# Side-chain substitutions in a minibinder against a Bacteroidales dehydratase

The target is 3-hydroxyacyl-[acyl-carrier-protein] dehydratase from Bacteroidales.

Target sequence: MDKLEKLFQLKFQSETGGICRFRCETDATHSVFAGHFPEMPIVPGVCLLNVVKRAVSARLECTVSFEKIRECKFLSAINPMENKVFDIEFGLTDDQEVRAAVFIGDTQCMKLKATLSREWKNI

Starting minibinder sequence: GEEEQDPGPYQYLYARFEYNGKVYVTVLVENKYGNLLQFAFEVPEDATEEEVEAEAERRADERLRRPLPKNPYLELGPPEYFPPGEWKIRRRQ

A model of the two together, with the target as the first chain:
């Protein structure tokens, strides 16, 4: 998924009160948008899940997977031509559970609750 | 050893939605290596929930048995791939 890292660039923003925040910048000119939806591009749901996974992995400094997805809601589509930036917020629990959301400003675009699989245990 | 044609256990999400007068099902699945894949397909307007779930699972299973395409996002199709709402979550053993 090297192409997704160039398409969706993540920057850590803050961590307060147990909530971690990343900002994602998109390249709306990427061929994936033009080839399928030239007049109304939409960030695919798989891309949003990948971006959340990458943000969580960056915070934990290891690769994670969604061992069990408990809830996944896509609440509003993101048009990358109209919104070149969106935010990711998530909290982690002691049992490696994540509660994450994606926002454009105050609008929640996605919600996720999942249990994470630990890849870093290979030490 | 790894089984060539058995994806192992996996989970998938699917949703039925309507777009431009047609009914579609979108499927999102994560393989055993953590790769996320998404695709959609049209179903008859009168497909039952049982028929939709069975087809979503069959297609998720079939998709996981193939290697990743060179550009998986060129195969996504129209905007209906991203319907709002809560998707149904299922696991296959």
């Amino acid at each position: 998924m090297d192409k997704l890292e160039k398409l969706f660039q993540l920057k850590f923003q803050s961590e307060t009160g147990g909530i971690c925040r990343f900002r994602c910048e998109t390249d709306a000119t990427h061929s994936v948008f033009a080839g399928h939806f030239p007049e109304m591009p939409i960030v695919p749901g798989v891309c949003l899940l990948n971006v959340v996974k990458r943000a969580v992995s960056a915070r934990l400094e290891c690769t994670v997977s969604f061992e069990k997805i408990r809830e996944c809601k896509f609440l509003s589509a993101i048009n990358p031509m109209e919104n070149k930036v969106f935010d990711i917020e998530f909290g982690l629990t002691d049992d490696q559970e994540v509660r994450a959301a994606v926002f454009i400003g105050d609008t929640q675009c996605m919600k996720l609750k999942a249990t994470l699989s630990r890849e870093w245990k290979n030490i | 050893g790894e089984e060539e044609q058995d994806p192992g256990p996996y989970q998938y999400l699917y949703a039925r939605f309507e777009y431009n007068g047609k009914v579609y099902v979108t499927v999102l699945v994560e393989n055993k290596y953590g790769n996320l894949l998404q695709f959609a397909f049209e179903v008859p307007e009168d497909a039952t929930e049982e028929e939709v779930e069975a087809e979503a699972e069959r297609r998720a299973d079939e998709r996981l048995r193939r290697p990743l395409p060179k550009n998986p996002y060129l195969e996504l199709g129209p905007p209906e791939y991203f319907p709002p709402g809560e998707w149904k979550i299922r696991r296959r053993q």

All structures and binding outcomes described here are computed predictions rather than measurements.

## 1. p.Gln11Tyr, p.Leu28Ile and p.Gln38Phe

In the starting binder, the first parent, Gln11 hydrogen-bonds to the target backbone at Phe66, Glu67 and Ile69, and Gln38 does so at Gly45 and Val46. Binder Leu28 rests against target Gly45, Val46 and Leu49. With all three substitutions in place, predicted binding is far weaker than for the parent.

No reliable complex emerges. Losing the glutamine amides may be costly, but this design cannot separate the effects.

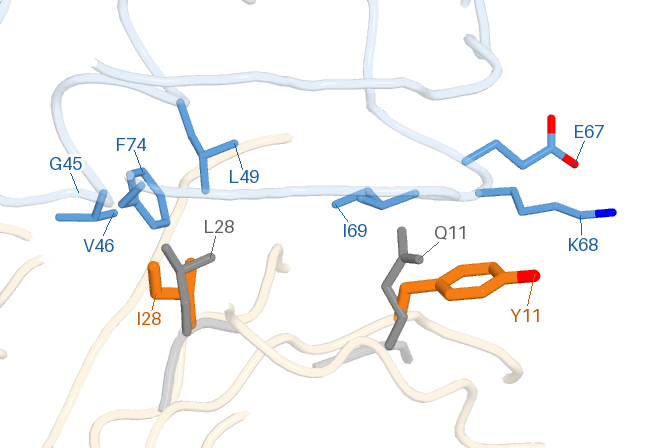
p.Gln11Tyr and p.Leu28Ile, with old side chains gray, new ones orange, and target residues, including Val46, Leu49 and Ile69, blue. These views use one predicted model apiece and draw its polar contacts as dashes; the text goes by what most predictions agree on, which may be fewer bonds.

## 2. p.Leu13Phe, p.Leu74Phe and p.Phe82Leu

Binder Leu13, on strand 1, touches target Ile69 and Cys72. In the binder's long loop, the Leu74 backbone bonds to target His36, and Phe82 covers target Ile42, Pro44 and Gly45. Built from the parent, this variant is predicted to be much the weaker binder.

Its placement is uncertain, so contacts cannot show which substitution does the harm.

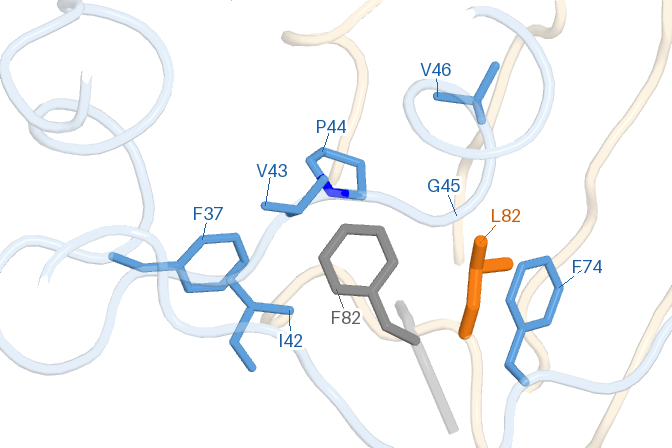
p.Phe82Leu overlaid on the parent's pose, near target Ile42, Pro44 and Gly45.

## 3. p.Leu28Val, p.Pro84Ala and p.Ile89Phe

Binder Leu28, on strand 2, meets the target helix bearing Val46, while loop residue Pro84 grazes target Phe74 and Leu75. Binder Ile89, on strand 4, lies against target Ile69 and Glu71. With these substitutions, the binder is expected to underperform the parent by a wide margin.

The model settles on no dependable arrangement, leaving the cause unresolved.

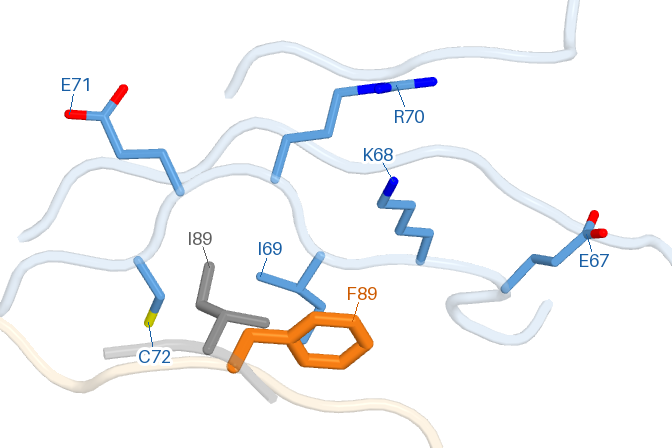
p.Ile89Phe beside target Ile69, Arg70 and Glu71.

## 4. p.Arg91Leu

Binder Arg91, on strand 4, donates a hydrogen bond to the backbone of target Glu67. For this substitution, the prediction is weakened binding relative to the parent.

Leucine makes no lasting target contact. Its shorter, nonpolar side chain cannot replace the bond, which probably explains the loss.

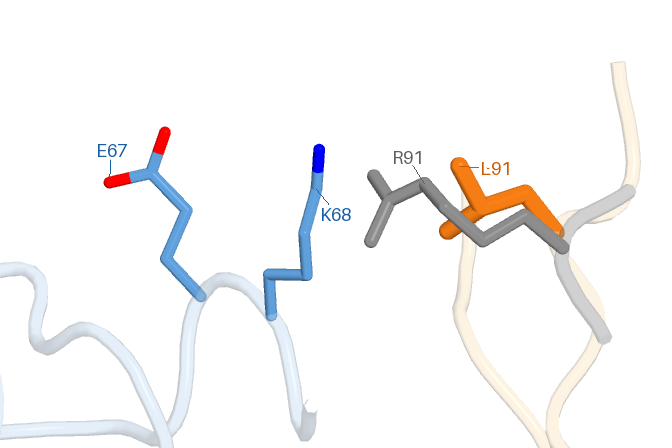
p.Arg91Leu with target Glu67 and Lys68.

## 5. p.Gln11Tyr

Besides bonding to the target backbone, Gln11 on binder strand 1 leans on target Lys68 and Ile69. With tyrosine as the only change, modelled binding is far weaker than for the parent.

No trustworthy pose results. A bulky ring probably cannot reproduce the compact donor and acceptor pairing of an amide. This substitution could alone account for design 1, though that does not clear the other two.

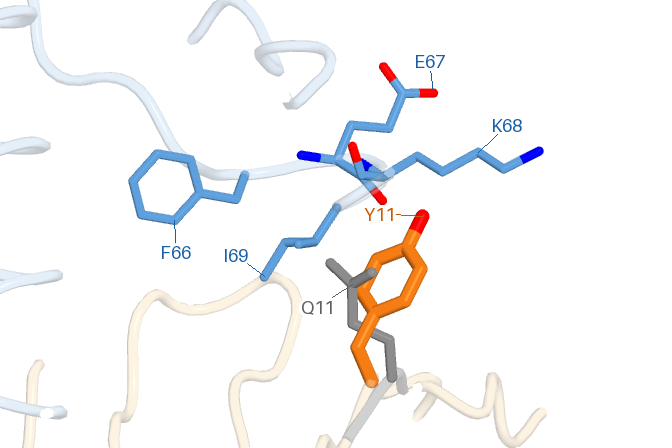
p.Gln11Tyr overlaid on the parent's pose, along target Phe66 to Ile69.

## 6. p.Pro78Met

Binder Pro78 sits in the long loop without a persistent target contact. The methionine variant is predicted to be neither stronger nor weaker than its parent, which is retained.

Met78 reaches target Gly35 and His36, and binder Tyr19 and Tyr81 meet target Phe37. Binder Gln38, however, loses its bond to target Gly45, so gains and losses may cancel.

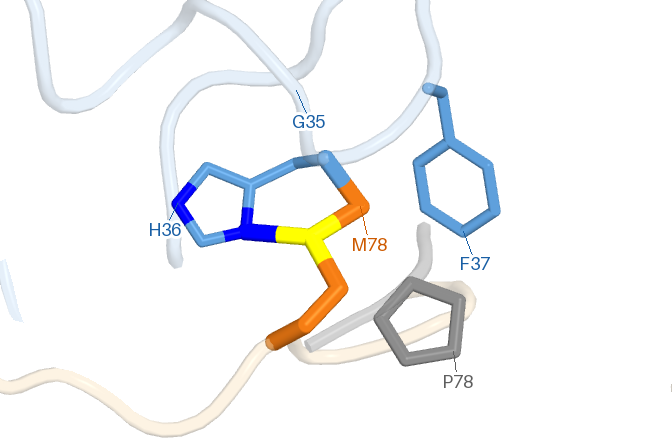
p.Pro78Met near target Gly35, His36 and Phe37, with the parent overlaid on the new pose.

## 7. p.Leu28Phe

Binder Leu28 fits against Gly45, Val46 and Leu49 of the target helix. With phenylalanine in place, the binder is predicted to underperform the parent.

The ring keeps those neighbours and adds target Phe74, but binder Gln38 loses its bond to target Gly45, and binder Phe82 leaves target Pro44. The extra bulk seems to disturb the surrounding fit.

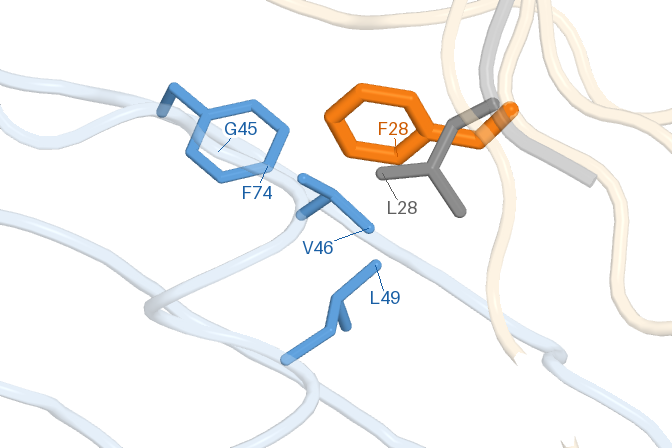
p.Leu28Phe among target Gly45, Val46, Leu49 and Phe74.

## 8. p.Glu30Lys, p.Leu36Val and p.Leu74Val

Binder Glu30, on strand 2, forms a salt bridge with target Lys53. Binder Leu36, on strand 3, touches target Leu49 and Asn50, and the binder's Leu74 backbone bonds to target His36. The computed verdict is greatly weakened binding relative to the parent.

No convincing complex forms. Repulsion between the new lysine and target Lys53 is plausible, but either valine could also contribute.

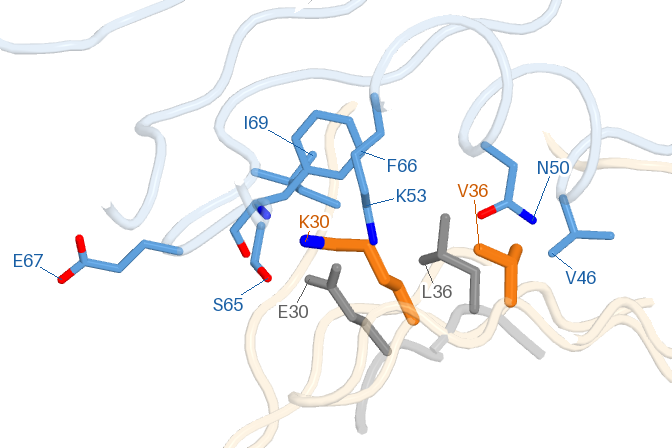
p.Glu30Lys and p.Leu36Val overlaid on the parent's pose, near target Asn50, Lys53 and Phe66.

## 9. p.Glu30Leu

Alongside its salt bridge, binder Glu30 touches target Phe66 and bonds to that residue's backbone. With leucine in place, predicted binding is stronger than for the parent, and this design becomes the new parent.

Leu30 nestles against target Phe66, Lys68 and Ile69. Binder Leu36 shifts from target Asn50 to Phe66, and binder Phe82 gains target Phe74. Hydrogen bonds from binder Gln11 to target Phe66 and binder Gly34 to target Lys53 disappear. Nonpolar packing apparently outweighs the lost polar interactions, perhaps because burying a carboxylate requires stripping away its water.

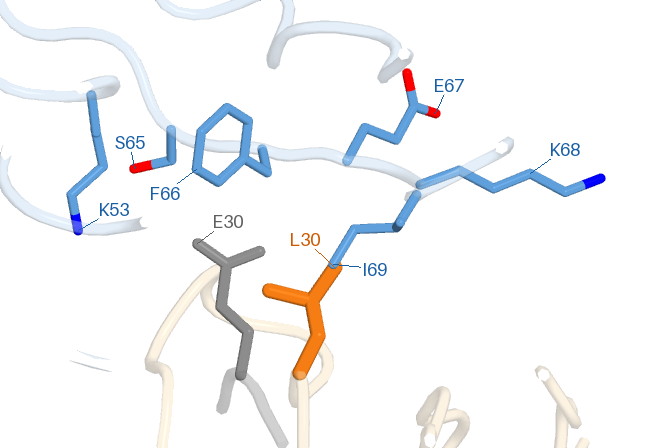
p.Glu30Leu with target Lys53, Phe66, Lys68 and Ile69.

## 10. p.Leu37Lys

Binder Leu37, on strand 3, only brushes target Val46. Built from the new parent, the lysine variant is the weaker binder in the prediction.

Lys37 finds no stable partner on the target. Binder Leu76 loses target Pro44, while binder Arg91 gains target Lys68. These small shifts do not clearly explain the result.

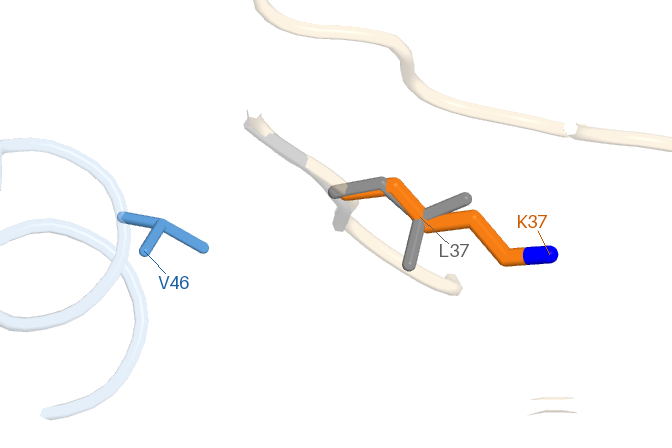
p.Leu37Lys beside target Val46.

## 11. p.Gln38Arg

Binder Gln38, on strand 3, bonds to the backbone of target Gly45 and Val46 at the start of a helix. With arginine in place, the binder is expected to fall far short of the parent.

Arg38 fails to engage the target steadily. Among other shifts, binder Leu36 trades target Phe66 for Val46, and binder Tyr73 loses target Cys47. A helix start typically offers backbone NH groups, which probably suit glutamine's acceptor oxygen better than a long, positively charged donor.

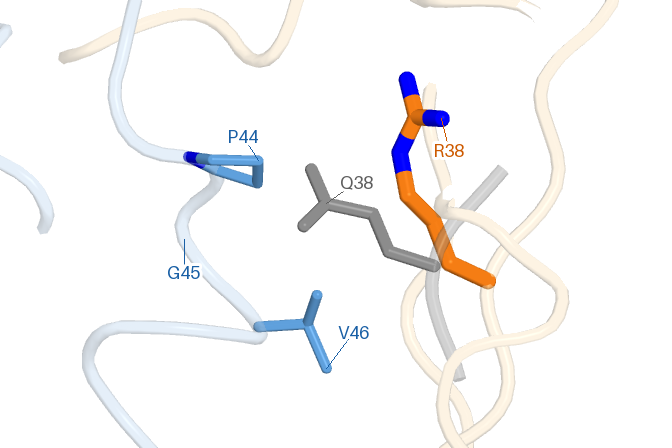
p.Gln38Arg near target Pro44, Gly45 and Val46.

## 12. p.Leu28Ile, p.Asn71Asp and p.Phe82Thr

Binder Leu28 now touches target Val46, Leu49 and Phe74. In the binder loop, Asn71 has no regular target contact, and Phe82 lies on target Gly45 and Phe74. The prediction is improved binding relative to the parent, and all three substitutions are carried forward.

Ile28 meets target Gly45, Leu49 and Phe74, while Asp71 remains unengaged. Thr82 keeps the ring's partners and adds a hydrogen bond to the target Gly45 backbone. That bond may help, but no substitution is tested alone.

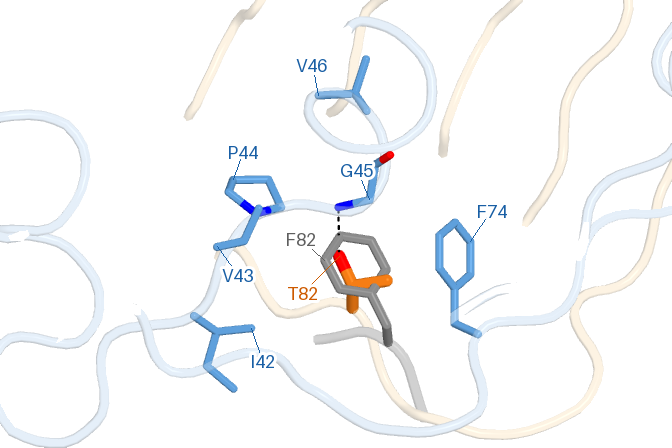
p.Phe82Thr with target Pro44, Gly45 and Phe74.

## 13. p.Arg91Met

In this parent, binder Arg91 merely skims target Glu67 and Lys68. With methionine in place, computed binding is about the same, and arginine stays.

Met91 lightly touches target Lys68. Unlike in design 4, arginine has no backbone bond to lose, which may explain the tolerance.

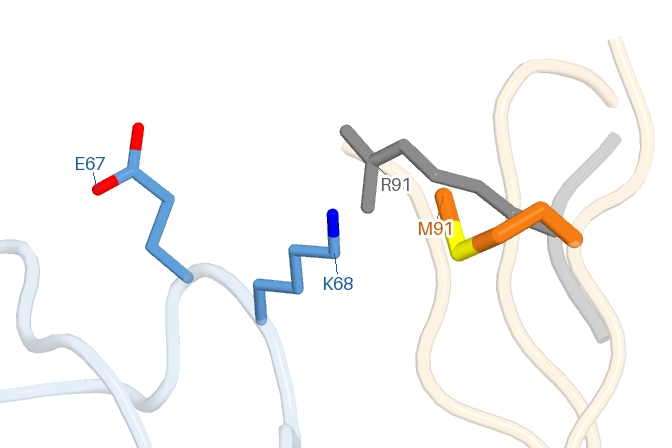
p.Arg91Met beside target Glu67 and Lys68.

## 14. p.Glu80Asn

Binder Glu80, in the long loop, rests on target His36. The asparagine variant is predicted to be a stronger binder than its parent and replaces it.

Asn80 makes only glancing contact with target Gly35, His36 and Phe37. Removing a charge beside this patch may help, but the contacts do not explain the gain.

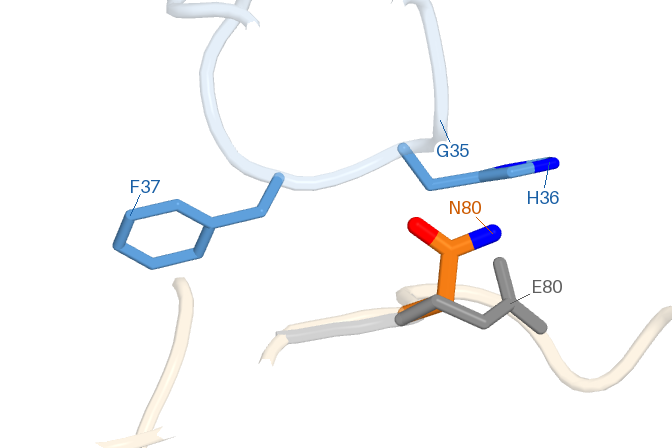
p.Glu80Asn near target Gly35, His36 and Phe37.

## 15. p.Leu30Val, p.Pro72Phe and p.Arg91Tyr

Binder Leu30 touches target Phe66 and Ile69, and loop residue Pro72 touches target Leu4 and Asn50. Binder Arg91 sits near the like charge of target Lys68. With these substitutions, the binder is predicted to outperform the parent, and all three are kept.

Val30 retains leucine's partners, while Phe72 extends proline's contacts to target Val46 and Cys47. Tyr91 lies along target Lys68 and bonds to the Ile69 backbone, and binder Gln11 regains its bond to target Glu67. Broader packing and relief of repulsion are both plausible, though their shares are unknown.

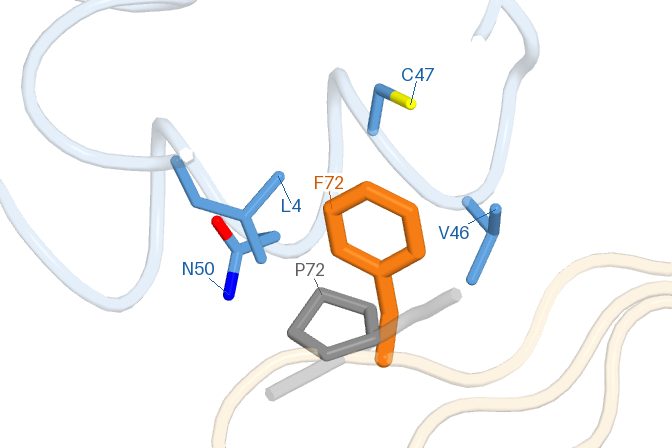
p.Pro72Phe among target Leu4, Val46, Cys47 and Asn50.

## 16. p.Pro78His

Binder Pro78 now just reaches target Gly35. The modelled result is essentially unchanged binding relative to the parent, so proline remains.

His78 holds no consistent target contact, although binder Phe72 gains target Phe8. As with methionine, this position appears to matter little.

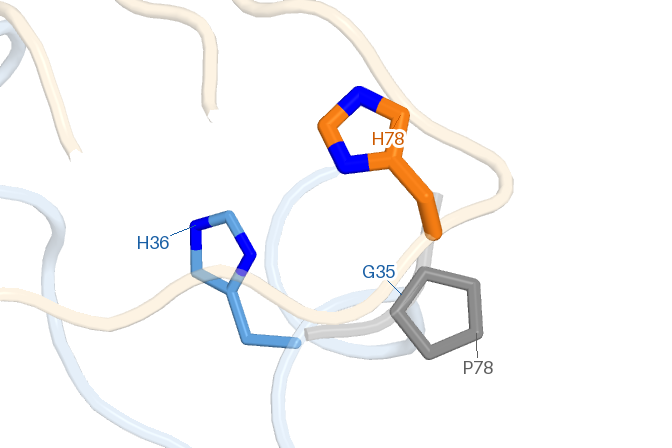
p.Pro78His with target Gly35 and His36.

## 17. p.Tyr33Ala

Tyr33, in a binder loop, makes marginal contact with target Ser65 and Glu119. With alanine in place, predicted binding is about the same as for the parent, which is kept.

Ala33 grazes the same residues, suggesting that the ring adds little. Elsewhere, binder Val30 and Gly34 lose target contacts while binder Leu74 and Ile89 gain some, possibly in compensation.

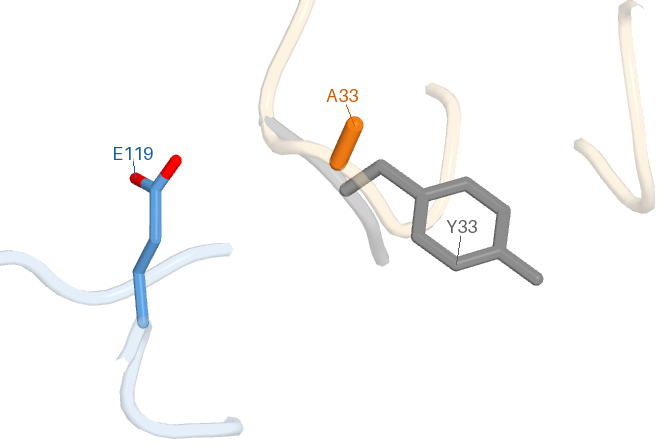
p.Tyr33Ala beside target Glu119.

## 18. p.Val30Leu

Binder Val30 sits against target Phe66 and Ile69. The variant restoring leucine is predicted to be neither stronger nor weaker than the parent, and valine stays.

Leu30 adds target Lys68, but binder Gln11 loses target Glu67 and Lys68, and binder Ile28 loses target Val46. Either aliphatic residue seems adequate, so the gain in design 15 probably comes from one or both of its other substitutions.

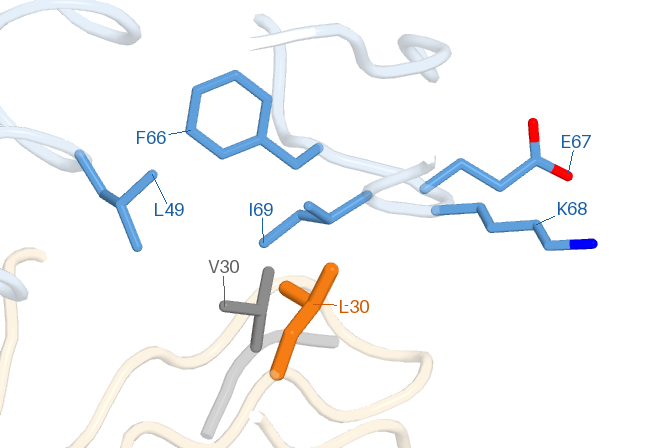
p.Val30Leu near target Phe66, Lys68 and Ile69.

## The best design and the target's preferences

Design 15 is the best overall and is predicted to bind far better than the start, in a confidently modelled complex. It carries p.Leu28Ile, p.Glu30Val, p.Asn71Asp, p.Pro72Phe, p.Glu80Asn, p.Phe82Thr and p.Arg91Tyr.

Final sequence: GEEEQDPGPYQYLYARFEYNGKVYVTVIVVNKYGNLLQFAFEVPEDATEEEVEAEAERRADERLRRPLPKDFYLELGPPNYTPPGEWKIRYRQ

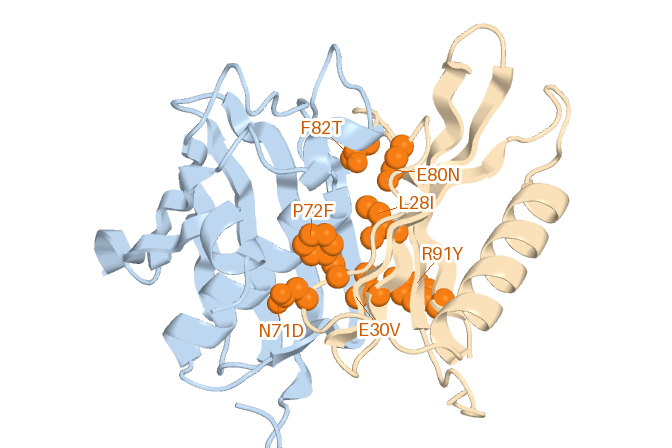
The whole final complex, with the target pale blue, the binder pale orange, and side chains that differ from the start as orange spheres.

The predictions favor neutral polar side chains that hydrogen-bond to the target's backbone. Binder Gln11 serves the target strand at Glu67 and Ile69, and binder Gln38 serves the target helix at Gly45 and Val46. Binder Thr82 and Tyr91 follow the same pattern, although each is supported only in combination.

Around these bonds, the predictions favor well-fitted nonpolar packing: valine or leucine at binder position 30 against target Phe66 and Ile69, and isoleucine or leucine at position 28 against the target helix. The best design also places binder Phe72 over target Leu4, Val46 and Cys47, again as part of a combination. Near target His36, asparagine is preferred to glutamate at binder position 80, while binder positions 33 and 78 tolerate the replacements tried.

In the binder, the predictions argue against tyrosine at 11, arginine at 38, phenylalanine at 28, lysine at 37, and removing a backbone hydrogen bond where position 91 makes one.